A nanobody against a bacterial STAS/SEC14 domain-containing protein

A methionine lay at the middle of this helical site on a bacterial STAS/SEC14 domain-containing protein, among leucines, a valine and a glycine, with an arginine and an aspartate nearby. The binder was a 113-residue nanobody. All complexes were modeled and all binding outcomes predicted, with nothing measured.

Target sequence: MDVEIDLESAIALVDVGEASSTTEIINAIEALLAHPDYVDGMDSIFDYSRCDFSKLSAENLKSVAHFLVPHLPRLAKRINLVVGRDLEYGLARMYGVYAEDIAPRERHIFRDIGSAREWFLSNKQA

Starting binder: QVQLVESGGGLVQPGRSLRLSCAASGYTISGKLMAWYRQAPGKQRELVASIFLDDMYEYADSVKGRFTISRDNGKNTVYLQMNSLKPEDTAVYYCNVDGDDYWGQGTQVTVSS

Predicted structure:
């Protein structure tokens, strides 16, 4: 798991690595918030492309959304998720459904980091 | 080529039921997020229901408790059971593979006395 912040573009990139659990997802979020170059509300990319979330349940997804609630003032209003497989795509989509009422944010799902980054560069924050 | 073919629409009286089917060919729906959308004349297309992994569901508030999405991966088919139909349910209903931008041609549902 690694956090890289591009100060010029003001984009945070979180490489979650080969994670498989909600604990590892939460650890990645905490690592972002603890990063010395992180600016509250910074556009963020979470790279889940090497993750295997096949054991996560709907309740696990809801628990992540509830974890976000006290952190929402600091978290990105726009988050781009990168997924590698159709399984993680579906989980990310269903997470968005569950999170809309709990911890609403603008979420987009991509299959590669380049597309996720290009989306932010084409849709810069005002 | 990928085809999604909806069927089961029709004209029914309020309070009655219909069951929509979406048969996929050239594409395997197992492991995919499948959805039903609807569009009434002069309105934007809206999500009705979605299903992932047989046990993760989404329903529009207007259909909760009345509509049920299901799938049969062996028949490569998605279903929408529509009970207690209301005139407000009148629309063209579309089957969709979320994330892959595959859409069916739609099936008309008309609820009228």
């Amino acid at each position: 798991m690694d956090v890289e912040i591009d100060l010029e573009s003001a984009i945070a990139l979180v490489d979650v690595g080969e994670a498989s659990s909600t604990t590892e997802i939460i650890n990645a979020i905490e690592a972002l918030l603890a990063h010395p170059d992180y600016v509250d509300g910074m556009d963020s990319i979470f790279d889940y492309s090497r993750c295997d979330f096949s054991k996560l349940s709907a309740e696990n997804l809801k628990s992540v959304a509830h974890f976000l609630v006290p952190h929402l003032p600091r978290l990105a209003k726009r988050i781009n998720l990168v997924v590698g497989r159709d399984l993680e795509y579906g989980l990310a989509r269903m997470y968005g459904v569950y999170a809309e009422d709990i911890a609403p944010r603008e979420r987009h799902i991509f299959r590669d980091i380049g597309s996720a980054r290009e989306w932010f560069l084409s849709n810069k924050q005002a | 080529q990928v085809q999604l073919v909806e069927s089961g629409g029709g004209l029914v009286q309020p309070g009655r039921s219909l069951r929509l089917s979406c048969a996929a060919s050239g594409y395997t729906i197992s492991g995919k997020l499948m959805a039903w959308y609807r569009q009434a004349p002069g309105k934007q297309r809206e999500l009705v229901a979605s299903i992932f992994l047989d046990d993760m569901y989404e329903y529009a508030d207007s259909v909760k408790g009345r509509f049920t999405i299901s799938r049969d991966n062996g028949k490569n088919t998605v279903y929408l059971q529509m009970n207690s139909l209301k005139p407000e349910d009148t629309a063209v209903y579309y089957c969709n593979v979320d994330g892959d931008d595959y859409w069916g041609q739609g099936t008309q549902v008309t609820v009228s006395s």

Numbering runs sequentially along each chain, without an antibody scheme. Each step mutated the incumbent, the best binder so far, and was compared with it.

Step 1. The binder took arginine in place of Lys32 and asparagine in place of Asp98, which had formed salt bridges with target Asp86 and Arg93, respectively. The pair was predicted to leave a poorer binder. No reliable pose emerged to show which mutation mattered.

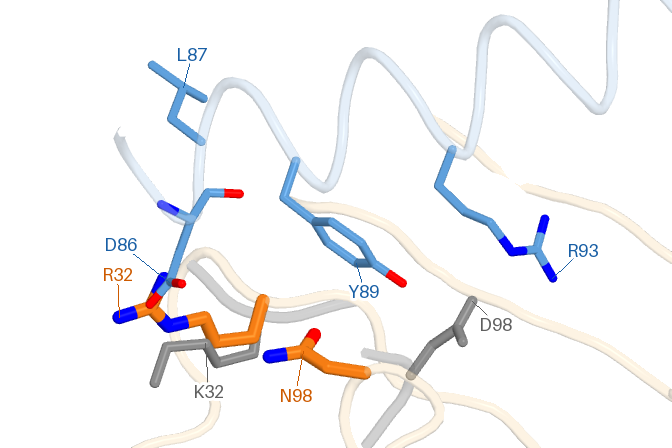
Arg32 and Asn98 near target Asp86 and Arg93, with old side chains gray, new ones orange and target residues blue. In every panel, a dashed line is a polar contact in that particular model; the description keeps to bonds found in a majority of the models.

Step 2. Threonine went in place of Asp98, the partner of target Arg93, and aspartate in place of Gly99, which grazed target Tyr89. The variant was predicted to bind less tightly. It could not be placed confidently; losing the salt bridge may have mattered in this background.

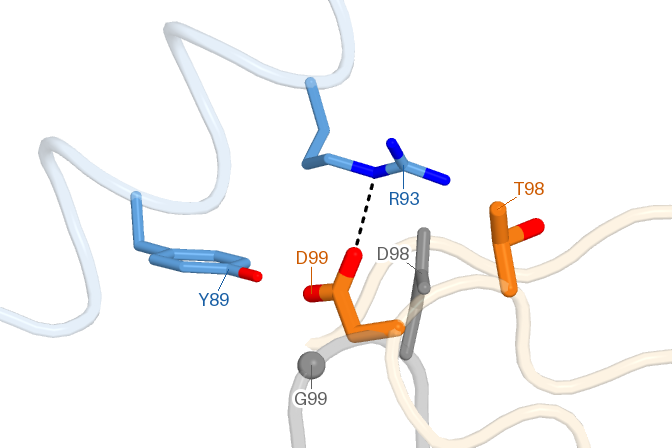
Binder Thr98 and Asp99 with target Tyr89 and Arg93.

Step 3. In CDR2 came alanine in place of Ser50 and phenylalanine in place of Tyr57. Both old residues had brushed target Met94, and Tyr57 also target Tyr98. The computed call was favorable, and both mutations were kept. Ala50 packed against target Met94 and Val97, while Phe57 made a backbone hydrogen bond to target Tyr98. Binder Glu58 gained contact with that tyrosine but lost its salt bridge to target Arg93. Shedding two hydroxyls plausibly suited this greasy surface.

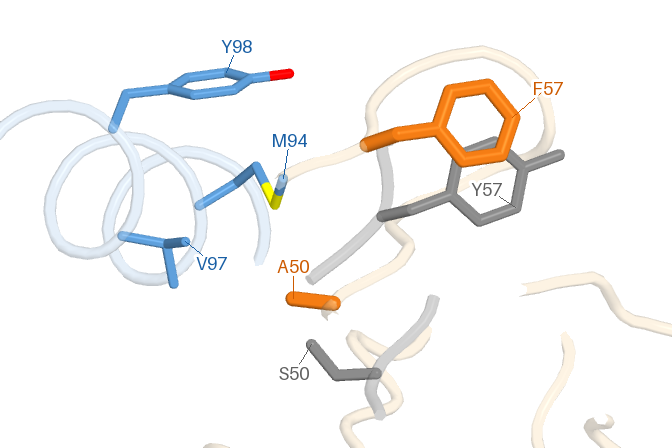
Binder Ala50 and Phe57 with target Met94, Val97 and Tyr98.

Step 4. Methionine went in place of Gly31, which had no steady contact, and glutamine in place of Asp98, by now barely reaching target Arg93. Predicted affinity rose, and both were carried forward. Met31 lay against target Leu87, and Gln98 skimmed target Arg93 and Val97. Added hydrophobic contact may have helped, and the aspartate had little left to lose.

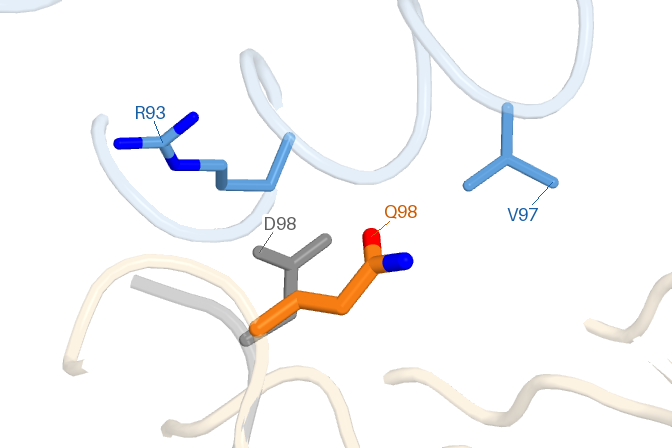
Binder Gln98 with target Arg93 and Val97.

Step 5. The binder took proline in place of Leu33, which rested on target Arg93 and Met94, and glutamate in place of Phe57, whose backbone bonded to target Tyr98. Together they conferred greatly diminished predicted binding, with no dependable pose. Proline could have removed packing and strained the backbone, though it was not tested alone.

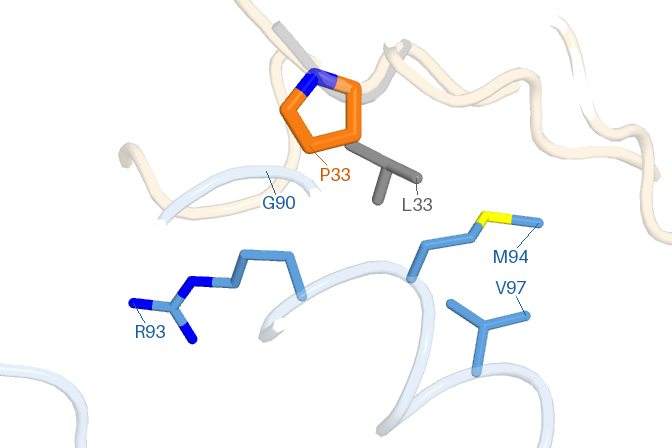
Binder Pro33 with target Gly90, Arg93, Met94 and Val97.

Step 6. Serine went in place of Ala50, lightly touching target Met94 and Val97, and tyrosine in place of Met56, nestled among target Ser57, Ala58, Leu61, Leu91 and Met94. The modeled complex appeared far less stable and had no settled pose. Serine had served in the starting design, so suspicion fell on the rigid, bulky tyrosine.

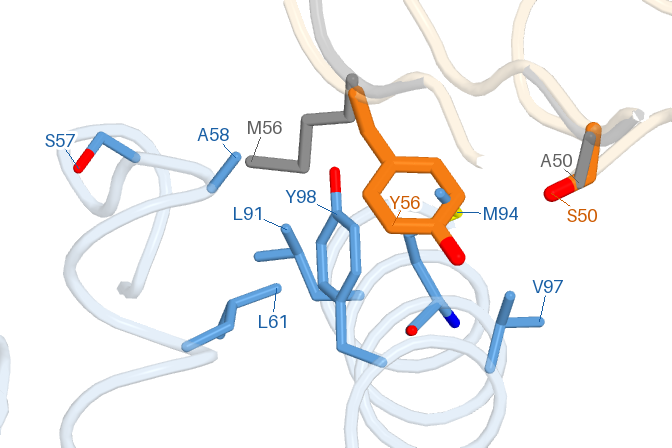
Binder Ser50 and Tyr56 with target Ala58, Leu61, Leu91 and Met94.

Step 7. The sole mutation was tyrosine in place of Leu53, which just reached target Leu87. It was predicted to make a poorer binder. Tyr53 packed on target Ser57 and Ala58, and the pose shifted. Binder Leu33 gained target Gly90 and binder Glu58 regained its salt bridge, but binder Phe57 and Glu58 both lost target Tyr98. Accommodating the ring apparently cost more than it returned.

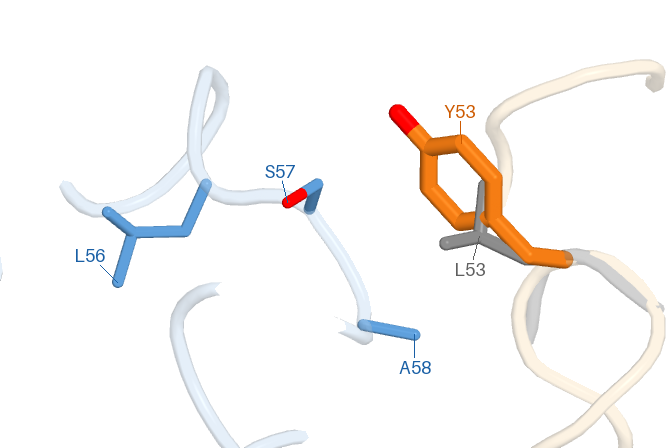
Binder Tyr53 with target Leu56, Ser57 and Ala58.

Step 8. Tryptophan went in place of Met56, in its pocket by target Leu61 and Leu91, and tyrosine in place of Gln98, which skimmed target Arg93 and Val97. The variant was predicted to bind far less tightly. Its pose was uncertain; tryptophan may have overfilled the pocket, but either ring could have been responsible.

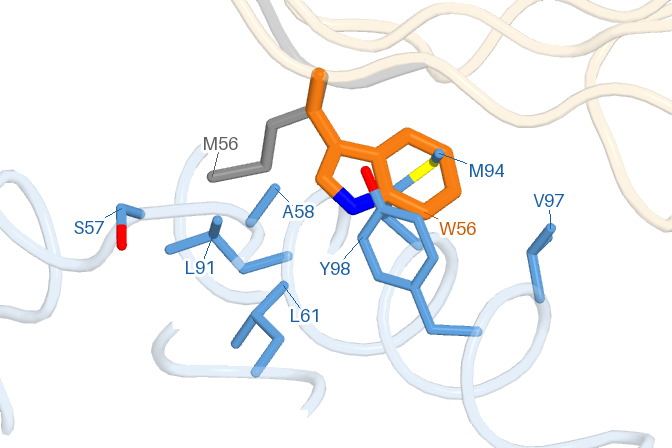
Binder Trp56 with target Ala58, Leu61, Leu91 and Met94.

Step 9. The binder took glycine in place of Leu53, marginally touching target Leu87, and phenylalanine in place of Glu58, which lay on target Val97 and Tyr98. The predicted effect was favorable, and the pair joined the incumbent. Gly53 made no steady contact, while Phe58 kept both of the glutamate's partners. An aromatic ring probably suited them better than a carboxylate, though glycine's share was unknown.

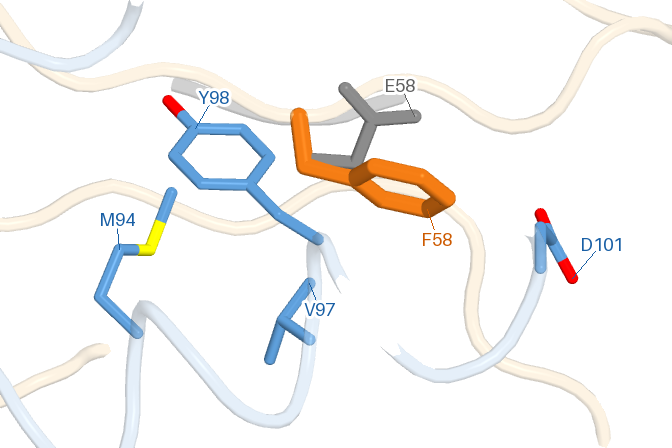
Binder Phe58 with target Met94, Val97, Tyr98 and Asp101.

Step 10. Glutamate went in place of Leu33, against target Arg93 and Met94, and valine in place of Phe52, which covered target Leu87, Gly90, Leu91 and Met94. Predicted affinity fell sharply, and no trustworthy pose remained. Burying a charge or shrinking the central ring could each have spoiled the hydrophobic core.

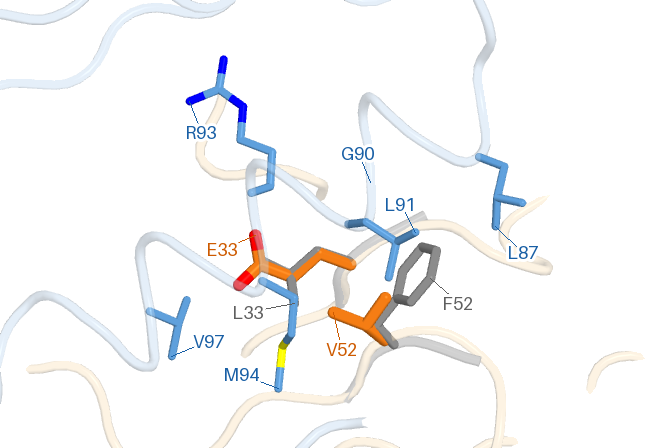
Binder Glu33 and Val52 with target Leu87, Gly90, Arg93 and Met94.

Step 11. Next came aspartate in place of Met31, which touched target Leu87, and isoleucine in place of Met56, the pocket residue. These conferred much weaker predicted binding, without a convincing pose. Branched isoleucine may have fitted less well than flexible methionine, and aspartate offered little to a leucine.

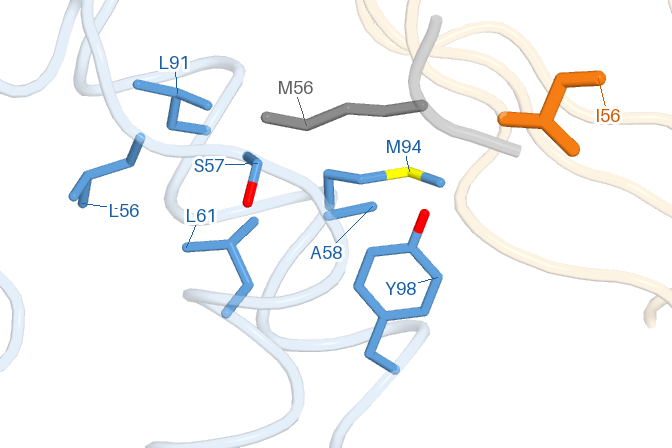
Binder Ile56 with target Ala58, Leu61, Leu91 and Met94.

Step 12. The sole mutation was phenylalanine in place of Leu33, which contacted target Arg93 and Met94. The modeled complex appeared more stable and became the incumbent. Phe33 spread across target Gly90, Arg93, Met94 and Val97. Binder Lys32 gained packing on target Asp86 and binder Gln98 a hydrogen bond to that residue's backbone, while binder Met31 left target Leu87. Glycine's lack of a side chain likely made room for the flat ring.

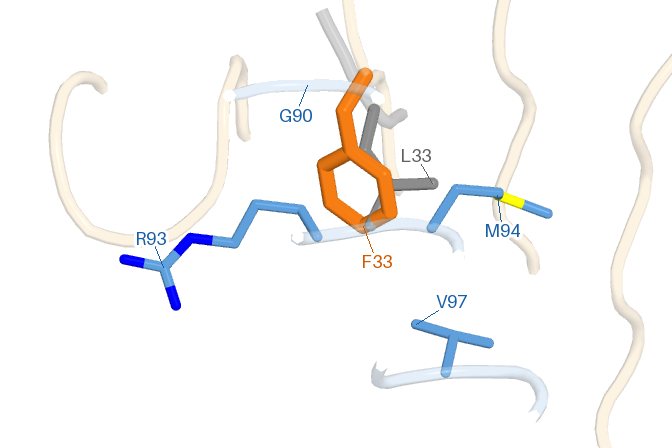
Binder Phe33 with target Gly90, Arg93, Met94 and Val97.

Step 13. Aspartate went in place of Gly99, which brushed target Arg93, and asparagine in place of Asp100, salt-bridged to that arginine. Binding was predicted to be about unchanged, so the incumbent stayed. Asp99 paired with target Arg111 but approached the like-charged target Asp86, and Asn100 lost steady contact. Binder Asn96 and Val97 gained hydrogen bonds to target Arg93. Gains and losses seemingly canceled.

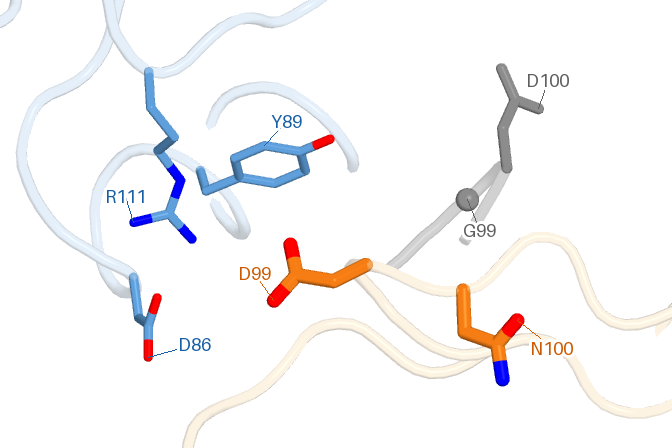
Binder Asp99 and Asn100 with target Asp86, Tyr89 and Arg111.

Step 14. The binder took serine in place of Phe52 and leucine in place of Met56, both of which packed on target Leu91 and Met94. The variant was predicted to bind far less tightly and lacked a credible pose. Serine presumably left a gap in the core, so leucine's own effect could not be read.

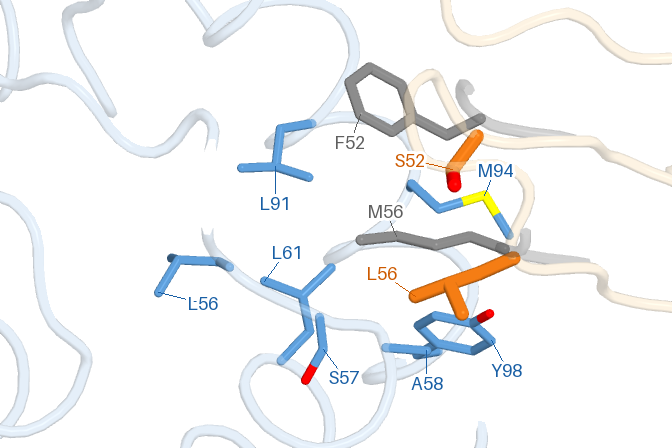
Binder Ser52 and Leu56 with target Leu61, Leu91 and Met94.

Step 15. Serine alone went in place of Phe33, which spanned target Gly90, Arg93, Met94 and Val97. The computed call was strongly unfavorable. The binder adopted a different pose, with Ser33 only grazing target Leu91 and Met94. This suggested that hydrophobic bulk here helped anchor the whole arrangement.

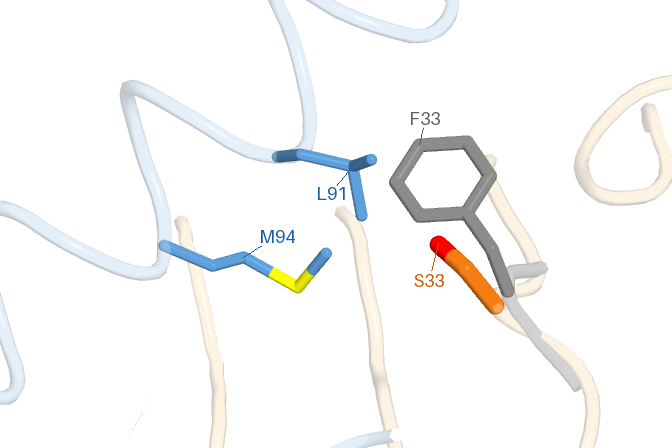
Binder Ser33 with target Leu91 and Met94.

Step 16. Alanine went in place of Lys32, which leaned on target Asp86, and isoleucine in place of Phe57, backbone-bonded to target Tyr98. Predicted affinity held roughly steady, and neither was kept. Ala32 lost contact, but binder Tyr27 hydrogen-bonded to target Asp86, perhaps compensating. Ile57 preserved the backbone bond, which evidently needed no ring.

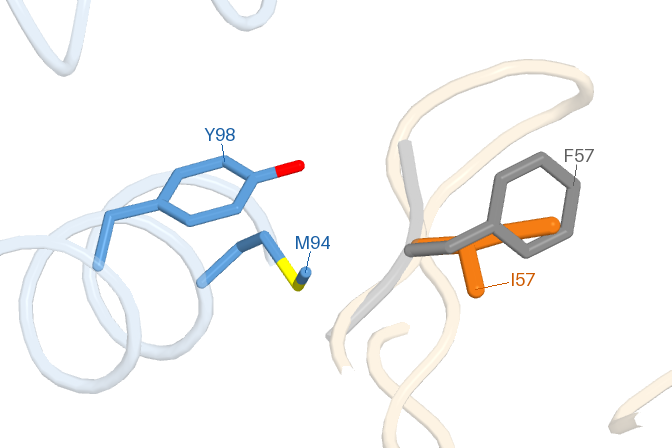
Binder Ile57 with target Met94 and Tyr98.

Step 17. The binder took aspartate in place of Phe57, again the partner of target Tyr98, and lysine in place of Gly99, just touching target Arg93. They conferred little change in predicted binding, and the incumbent stood. Asp57 retained the backbone bond, Lys99 skimmed target Tyr89 and Arg93, and binder Asn96 hydrogen-bonded to that arginine. Tolerance of an acid at position 57 pointed further toward proline as the trouble in step 5.

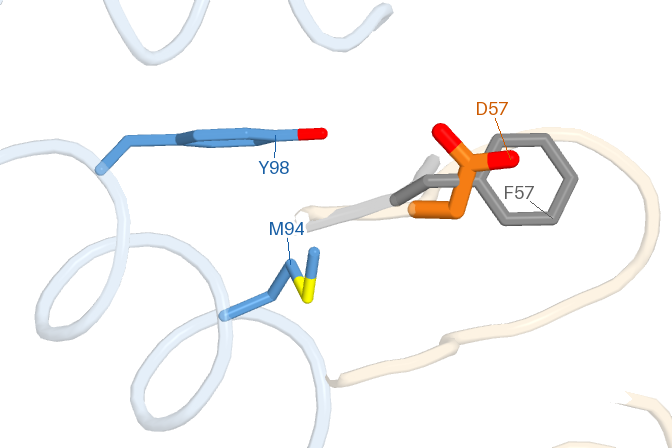
Binder Asp57 with target Met94 and Tyr98.

Step 18. Leucine went in place of Phe33, which lay across target Gly90 and Met94, and phenylalanine in place of Met56, in the pocket. The modeled complex appeared far less stable, with no reliable pose. Leucine undid the gain of step 12, and another ring at position 56 probably compounded the loss.

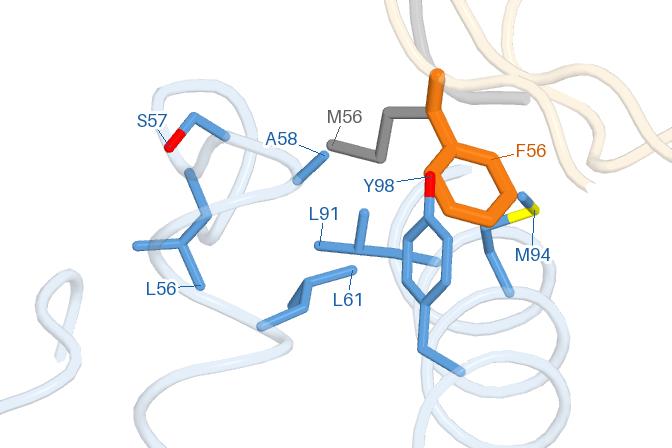
Binder Phe56 with target Ala58, Leu61, Leu91 and Met94.

The best design came from step 12 and was predicted to bind far better than the start, with a confidently modeled interface. Its new residues were Met31, Phe33, Ala50, Gly53, Phe57, Phe58 and Gln98.

Final binder: QVQLVESGGGLVQPGRSLRLSCAASGYTISMKFMAWYRQAPGKQRELVAAIFGDDMFFYADSVKGRFTISRDNGKNTVYLQMNSLKPEDTAVYYCNVQGDDYWGQGTQVTVSS

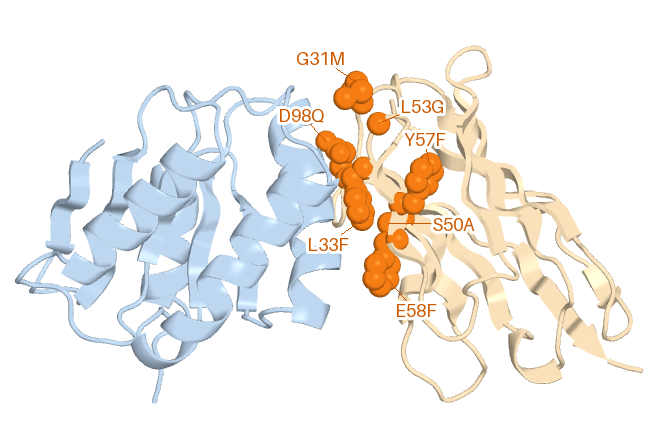
The final complex, with target pale blue, binder pale orange and side chains that differ from the start as orange spheres.

The predictions favored a hydrophobic clasp around target Met94: phenylalanines at binder positions 33 and 52 over target Gly90, and methionine at 56 reaching toward target Leu61 and Leu91. Every variant replacing binder Phe52 or Met56 fared far worse, although each carried another mutation. Alanine at binder position 50 and phenylalanine at 58 suited the patch around target Met94, Val97 and Tyr98, each as part of a pair.

Binder position 57 contributed through its backbone and accepted varied side chains. At the polar rim, binder Gln98 and Asp100 engaged target Asp86 and Arg93, but rearranging charges there brought no predicted gain. The predictions argued against small or polar residues at binder positions 33 and 52, rings or branching at 56, and tyrosine at 53.